The starting design was a 71-residue minibinder set against a bacterial transcriptional accessory protein.

Target sequence: MEDDKRPKGQINIDLKEDIAQGIYSNLAIITHSSAEFVLDFVRVMPGVPKAEVKSRIILTPEHAKRFMNALKDNISKFESMHGQIKKTDDGGPMMPMNFGGPTAQA

Starting binder sequence: DEEDEEVIEAGDVSIVTGKNPAAFVEKSIEMLRRKGGASEEQLESLEELLREIVAETPAENYTLVVLNLPQ

Computed backbone of the complex, before any changes:
Amino acid sequence: MEDDKRPKGQINIDLKEDIAQGIYSNLAIITHSSAEFVLDFVRVMPGVPKAEVKSRIILTPEHAKRFMNALKDNISKFESMHGQIKKTDDGGPMMPMNFGGPTAQA
Amino acid sequence: DEEDEEVIEAGDVSIVTGKNPAAFVEKSIEMLRRKGGASEEQLESLEELLREIVAETPAENYTLVVLNLPQ
């Protein structure tokens, strides 16, 4: 009896369980040459002295540019549904309950 | 007429970018130390990691982006 943990009907991509959990990353290193962009996602955790590259993604310059534009578009859709993503600096009070007013920060 | 390393800080978002691998590592660690949130032990580990990355990944430009650091 095979044990297929994937939804049926997914015919072109298999998502392994250890990949499906994803990777927390709070620091990134981006390098490029004429041939490629390399994105290294690093995790720095409280109480853990060692920082490690958790994921490395290699893209051609064309693919990196396409990815950037797609991410930008996705963020725009997110903001249309949920409001503007706020910076985490002092930004002033940003209360979810202040529904109707314009943000004082403009 | 190349730009040297640039550090951009806006709130919790911090970026170091530049073309010189040794300067990139130095400026990245300086920025991370000034920003806070990483222990000296973590900074030593990050410096070693950055040196390994720039040594094994020949590149025309290097950029480090801080998304969030522990407090």

The binder's third strand and the loop after it paired, backbone to backbone, with target residues Asn26, Ala28, Ile30 and His32. Alongside, its second helix laid Leu46, Leu49, Leu50 and Ile53 over a largely nonpolar target surface that included Ile29, Val42, Val44, Ala51 and Val53. All structures, and all gains, losses and neutral effects described here, were computed rather than measured. Each design was made from, and compared with, the best one so far, called the template. Mutated positions always belong to the binder.

Glu60→Asp left computed binding about the same. On the third strand, both residues paired with the backbone of the target's His32, rested against Ser33 and hydrogen-bonded to the Ser34 backbone, so the shorter acid apparently had enough reach. The starting design remained the template.

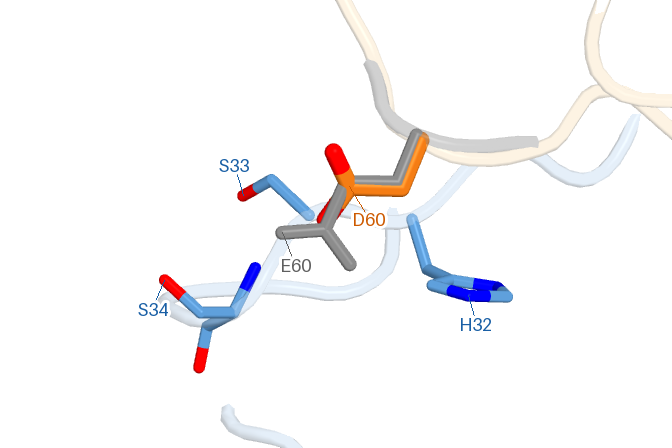
Glu60→Asp beside target His32, Ser33 and Ser34, with the old side chain gray, the new one orange and target residues blue. These views use one predicted model apiece and draw its polar contacts as dashes; the text goes by what most predictions agree on, which may be fewer bonds.

Asp12→Asn/Glu56→Thr was not expected to alter affinity appreciably. Loop residue 12 went from no stable contact to grazing the target's Thr88. On the second helix, threonine gave up the salt bridge from Glu56 to target Arg56, and binder Pro70 also left target Val44. The salt bridge seemed dispensable, but the mutations were not kept.

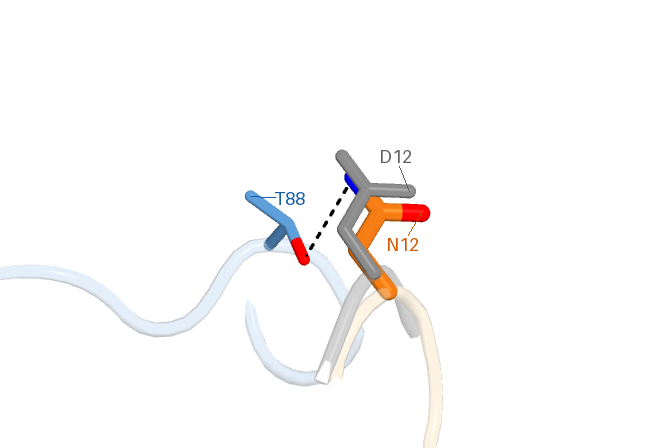
Asp12→Asn near target Thr88.

With Leu49→Thr, computed binding again held level. Leucine had lain against the target's Val42, Glu52 and Val53, whereas the small, polar threonine hydrogen-bonded to the Ala51 backbone. Binder Ile53 picked up target Val53, and the salt bridge to Arg56 disappeared. The new contacts may have offset the lost ones, and the template kept leucine.

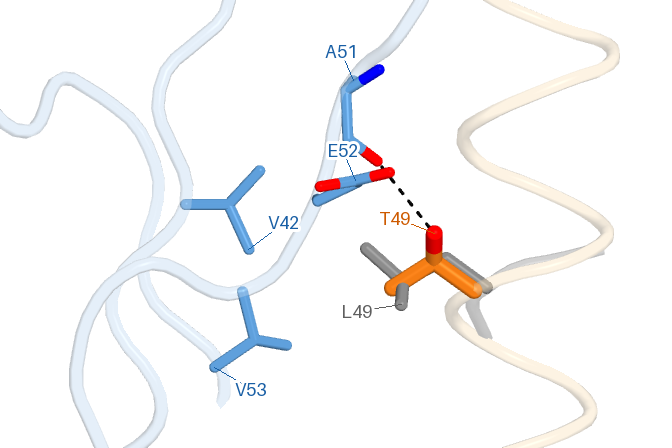
Leu49→Thr among target Val42, Ala51, Glu52 and Val53.

Ser14→His was expected to enhance affinity and became the template. Neither residue, on the second strand, made a lasting contact with the target. Elsewhere, binder Leu49 gained target Ala51 while Pro70 lost Val44. These small shifts offered no clear explanation.

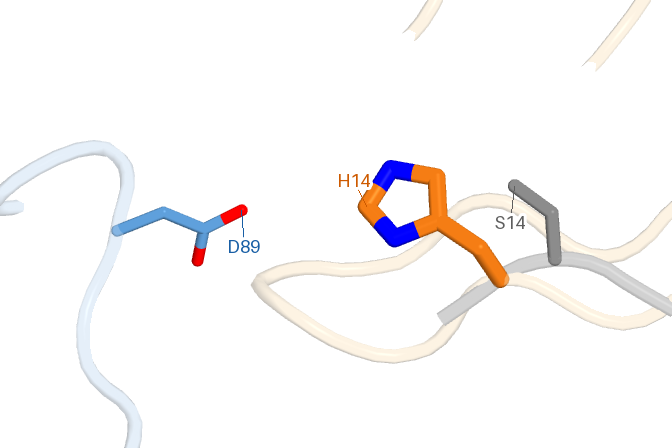
Ser14→His with target Asp89.

Computed binding went down with Glu60→Tyr/Leu64→Met, which was discarded. Tyrosine kept the contacts with target His32 and Ser33 but lost the hydrogen bond to the Ser34 backbone, which a carboxylate is well suited to accept. Methionine, further along the strand, covered target Leu27 and Ile29 as leucine had, and binder Glu41 slipped off Pro49. The missing hydrogen bond was a plausible cause, though the mutations came together.

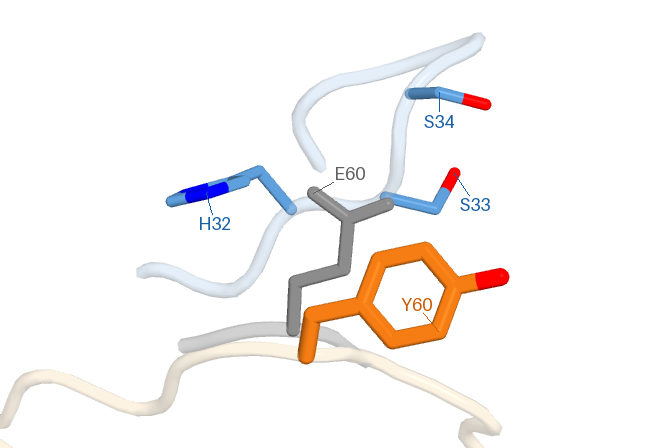
Glu60→Tyr beside target His32, Ser33 and Ser34.

Leu49→Phe/Val66→Phe was expected to reduce affinity sharply and was dropped. The binder could no longer be placed on the target with any confidence. Leu49 had been nestled against target Val42, Ala51, Glu52 and Val53, while Val66 on the third strand had only brushed Asn26. A rigid ring might have crowded the helix contact or disturbed the binder's fold, but neither phenylalanine could be singled out.

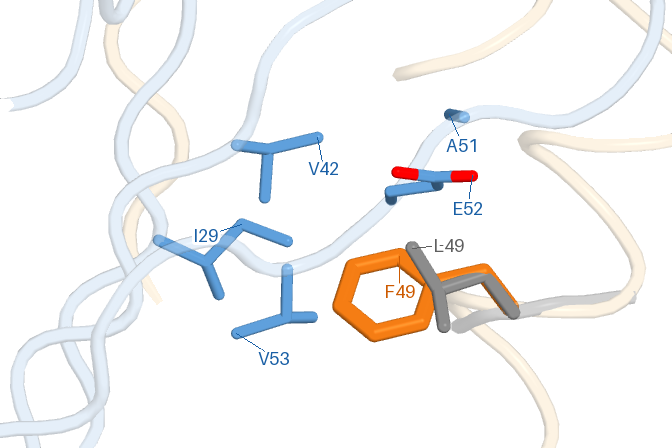
Leu49→Phe with target Ile29, Val42, Ala51, Glu52 and Val53.

Asp12→Glu/Glu41→Lys lowered computed binding and was set aside. In this template, Asp12 hydrogen-bonded to the backbone of target Thr88, whereas the longer glutamate merely skimmed Lys87. On the second helix, Lys41 leaned on target Pro49 just as glutamate had. The reversed charge may still have been unfavorable so near the target's Lys50.

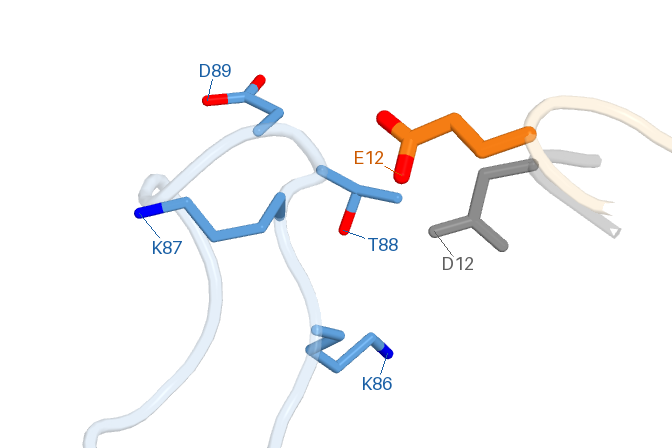
Asp12→Glu near target Lys86, Lys87, Thr88 and Asp89.

Asp12→Gly/Glu30→Ala made little difference to predicted affinity, and the template stood. Glycine also forfeited the bond to target Thr88, retaining only a faint contact with Asp89, while position 30 on the first helix had no persistent target contact either way. This suggested that losing the Thr88 bond did not by itself explain the preceding decline.

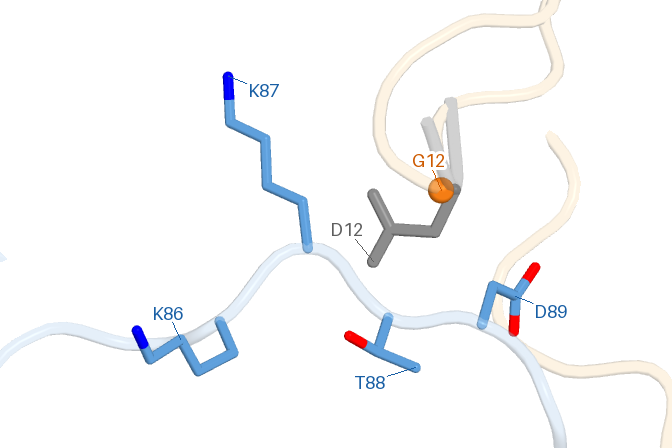
Asp12→Gly near target Lys86, Lys87, Thr88 and Asp89.

For Glu60→Gln/Asn68→Ile, computed binding fell steeply, and neither mutation was retained. Like tyrosine, the neutral glutamine lost the bond to target Ser34. In the loop after the third strand, isoleucine preserved backbone pairing with target Asn26 but lost asparagine's other bond to that residue and its bond to Tyr24. Binder Pro70 regained Val44. Loosening both ends of the paired segment at once may have been especially costly.

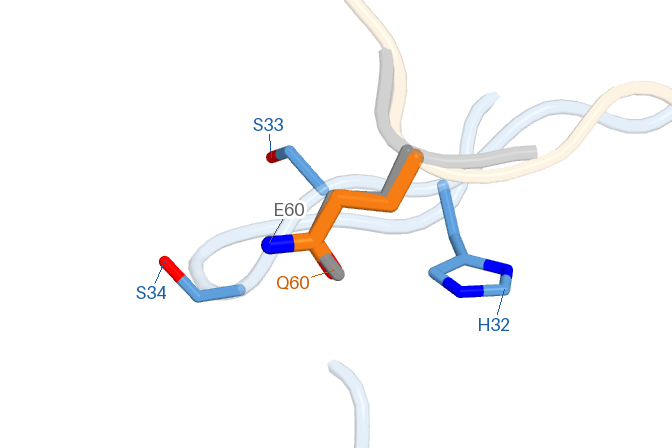
Glu60→Gln beside target His32, Ser33 and Ser34.

Computed binding went up with Asp1→Ser/Leu49→Ile/Asn68→Gly, which became the template. The terminal residue made no sustained target contact before or after. Ile49 held target Ala51, Glu52 and Val53 while releasing Val42, and binder Ile53 gained Asp40. Gly68 lost the Tyr24 bond but kept both bonds to Asn26, perhaps because glycine, like asparagine, adopts backbone angles that isoleucine resists. The gain could not be assigned to any one mutation.

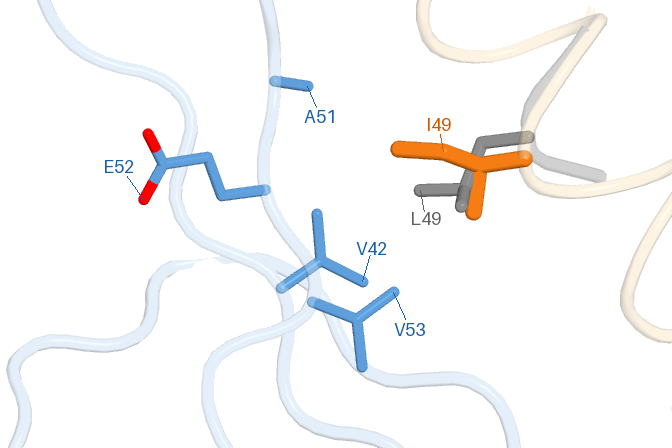
Leu49→Ile among target Val42, Ala51, Glu52 and Val53.

Ala10→Asp/Ala38→Leu was expected to enhance affinity, and both mutations were carried forward. Neither alanine had engaged the target consistently. Asp10, on the first strand, formed a salt bridge with target Lys87, and Leu38, in a loop, just reached Val44. The charge pairing, the added nonpolar surface, or both could have helped.

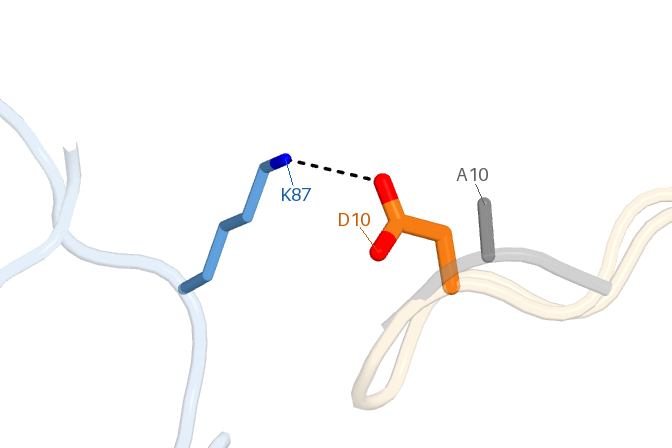
Ala10→Asp with target Lys87.

Glu60→Asp, repeated on this template, was again predicted to be neutral and was not adopted. Aspartate preserved the contacts with target His32, Ser33 and Ser34. The bridge from binder Asp10 to Lys87 vanished without evident cost, casting doubt on its importance.

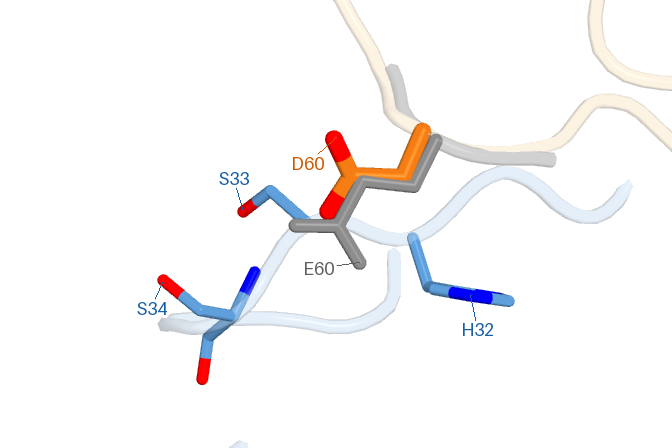
Glu60→Asp beside target His32, Ser33 and Ser34.

Leu64→Met on its own left computed binding essentially unchanged, so leucine stayed. Here leucine lay on target Leu27 only, and the flexible methionine reached Ile29 as well, while binder Gln42 lost Val44. This tolerance pointed toward tyrosine as the likelier liability in Glu60→Tyr/Leu64→Met, although the template had since changed.

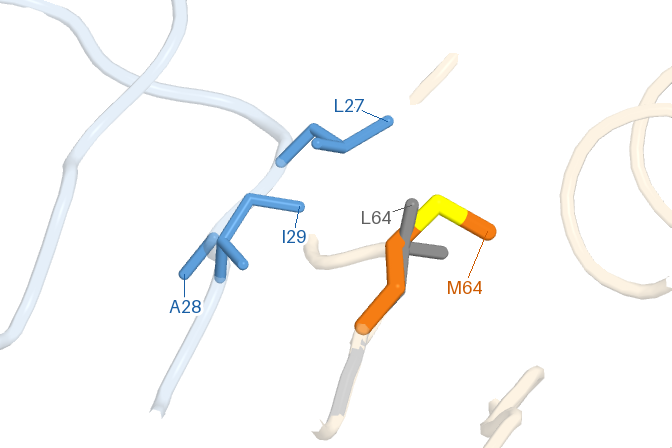
Leu64→Met with target Leu27, Ala28 and Ile29.

A large drop in computed binding followed Thr63→Tyr/Val65→Tyr, which was rejected. Thr63 had paired with the backbone of target Ile30, and Val65 had paired with and rested on Ala28. With the tyrosines, no reliable binding arrangement emerged. Two bulky rings on the same face of the strand may have obstructed a pairing that suited compact, β-branched residues.

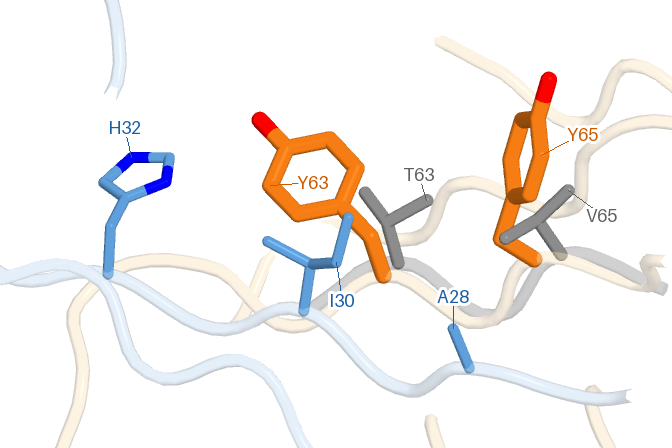
Thr63→Tyr/Val65→Tyr with target Ala28, Ile30 and His32.

Glu5→Val/Val13→Glu raised computed binding and became the template. These positions, on the first and second strands, had no regular target contact before or after. The binder even lost the Asp10 bridge to Lys87, the Gln42 contact with Val44 and one Gly68 bond to Asn26. The contacts did not explain the improvement, which might have arisen within the binder's own fold.

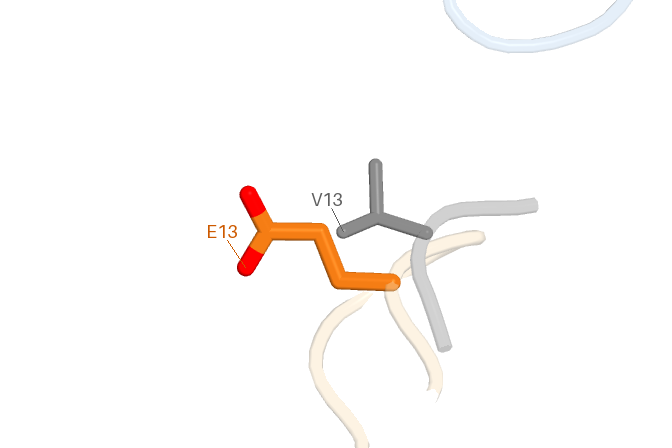
Val13→Glu, with no target residue close enough to be drawn.

Glu41→Gln/Ala59→Leu had no clear effect on predicted affinity and was not kept. Glutamine still lay on target Pro49, and Leu59, just before the third strand, settled against Thr31 and His32, which alanine had scarcely reached. Binder Glu60 added contacts with His32 and Gln42 regained Val44, but Ile53 lost Asp40 and Thr57 lost a hydrogen bond to Arg56. The gains and losses may have cancelled.

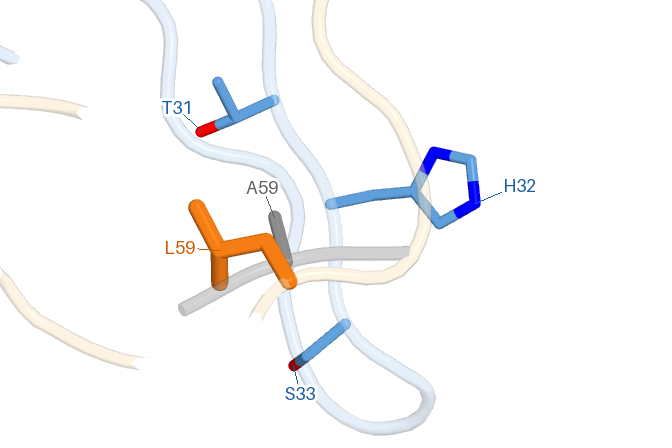
Ala59→Leu beside target Thr31, His32 and Ser33.

The best design overall carried Asp1→Ser/Glu5→Val/Ala10→Asp/Val13→Glu/Ser14→His/Ala38→Leu/Leu49→Ile/Asn68→Gly. It had a confidently modelled interface and was expected to bind far better than the starting design.

Final binder sequence: SEEDVEVIEDGDEHIVTGKNPAAFVEKSIEMLRRKGGLSEEQLESLEEILREIVAETPAENYTLVVLGLPQ

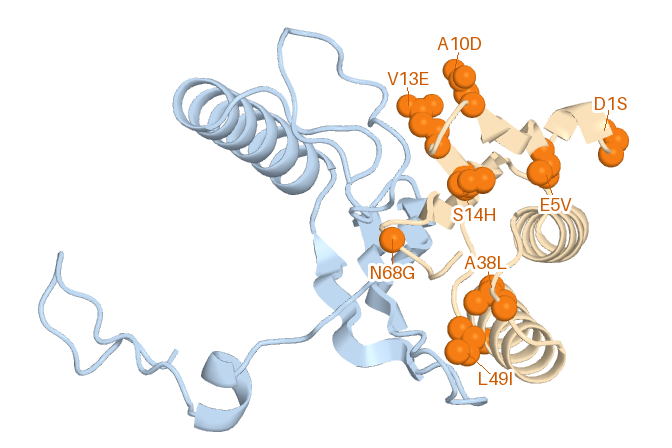
The whole final complex, with the target pale blue, the binder pale orange and side chains that differ from the start as orange spheres.

The predictions favored a binder that paired residues 60 to 68 with the target's strand from Asn26 to His32. Along that segment, they favored an acid at 60 to reach the Ser34 backbone, the compact Thr63 and Val65, leucine or methionine at 64 over Leu27, and glycine or asparagine at 68. The second helix supplied the other main contact, with aliphatic side chains at 46, 49, 50 and 53 covering target Ile29, Val44, Ala51 and Val53, although threonine was tolerated at 49. Binder Gln42 and Ser45, never varied, added hydrogen bonds to the target backbone at Met45, Val48 and Ala51.

The substitutions to avoid, all seen only in pairs, were aromatic rings at 49 and 66 or at 63 and 65, an uncharged residue at 60, isoleucine at 68 and possibly lysine at 41. Peripheral salt bridges appeared optional, and some predicted gains came from positions with no stable target contact at all.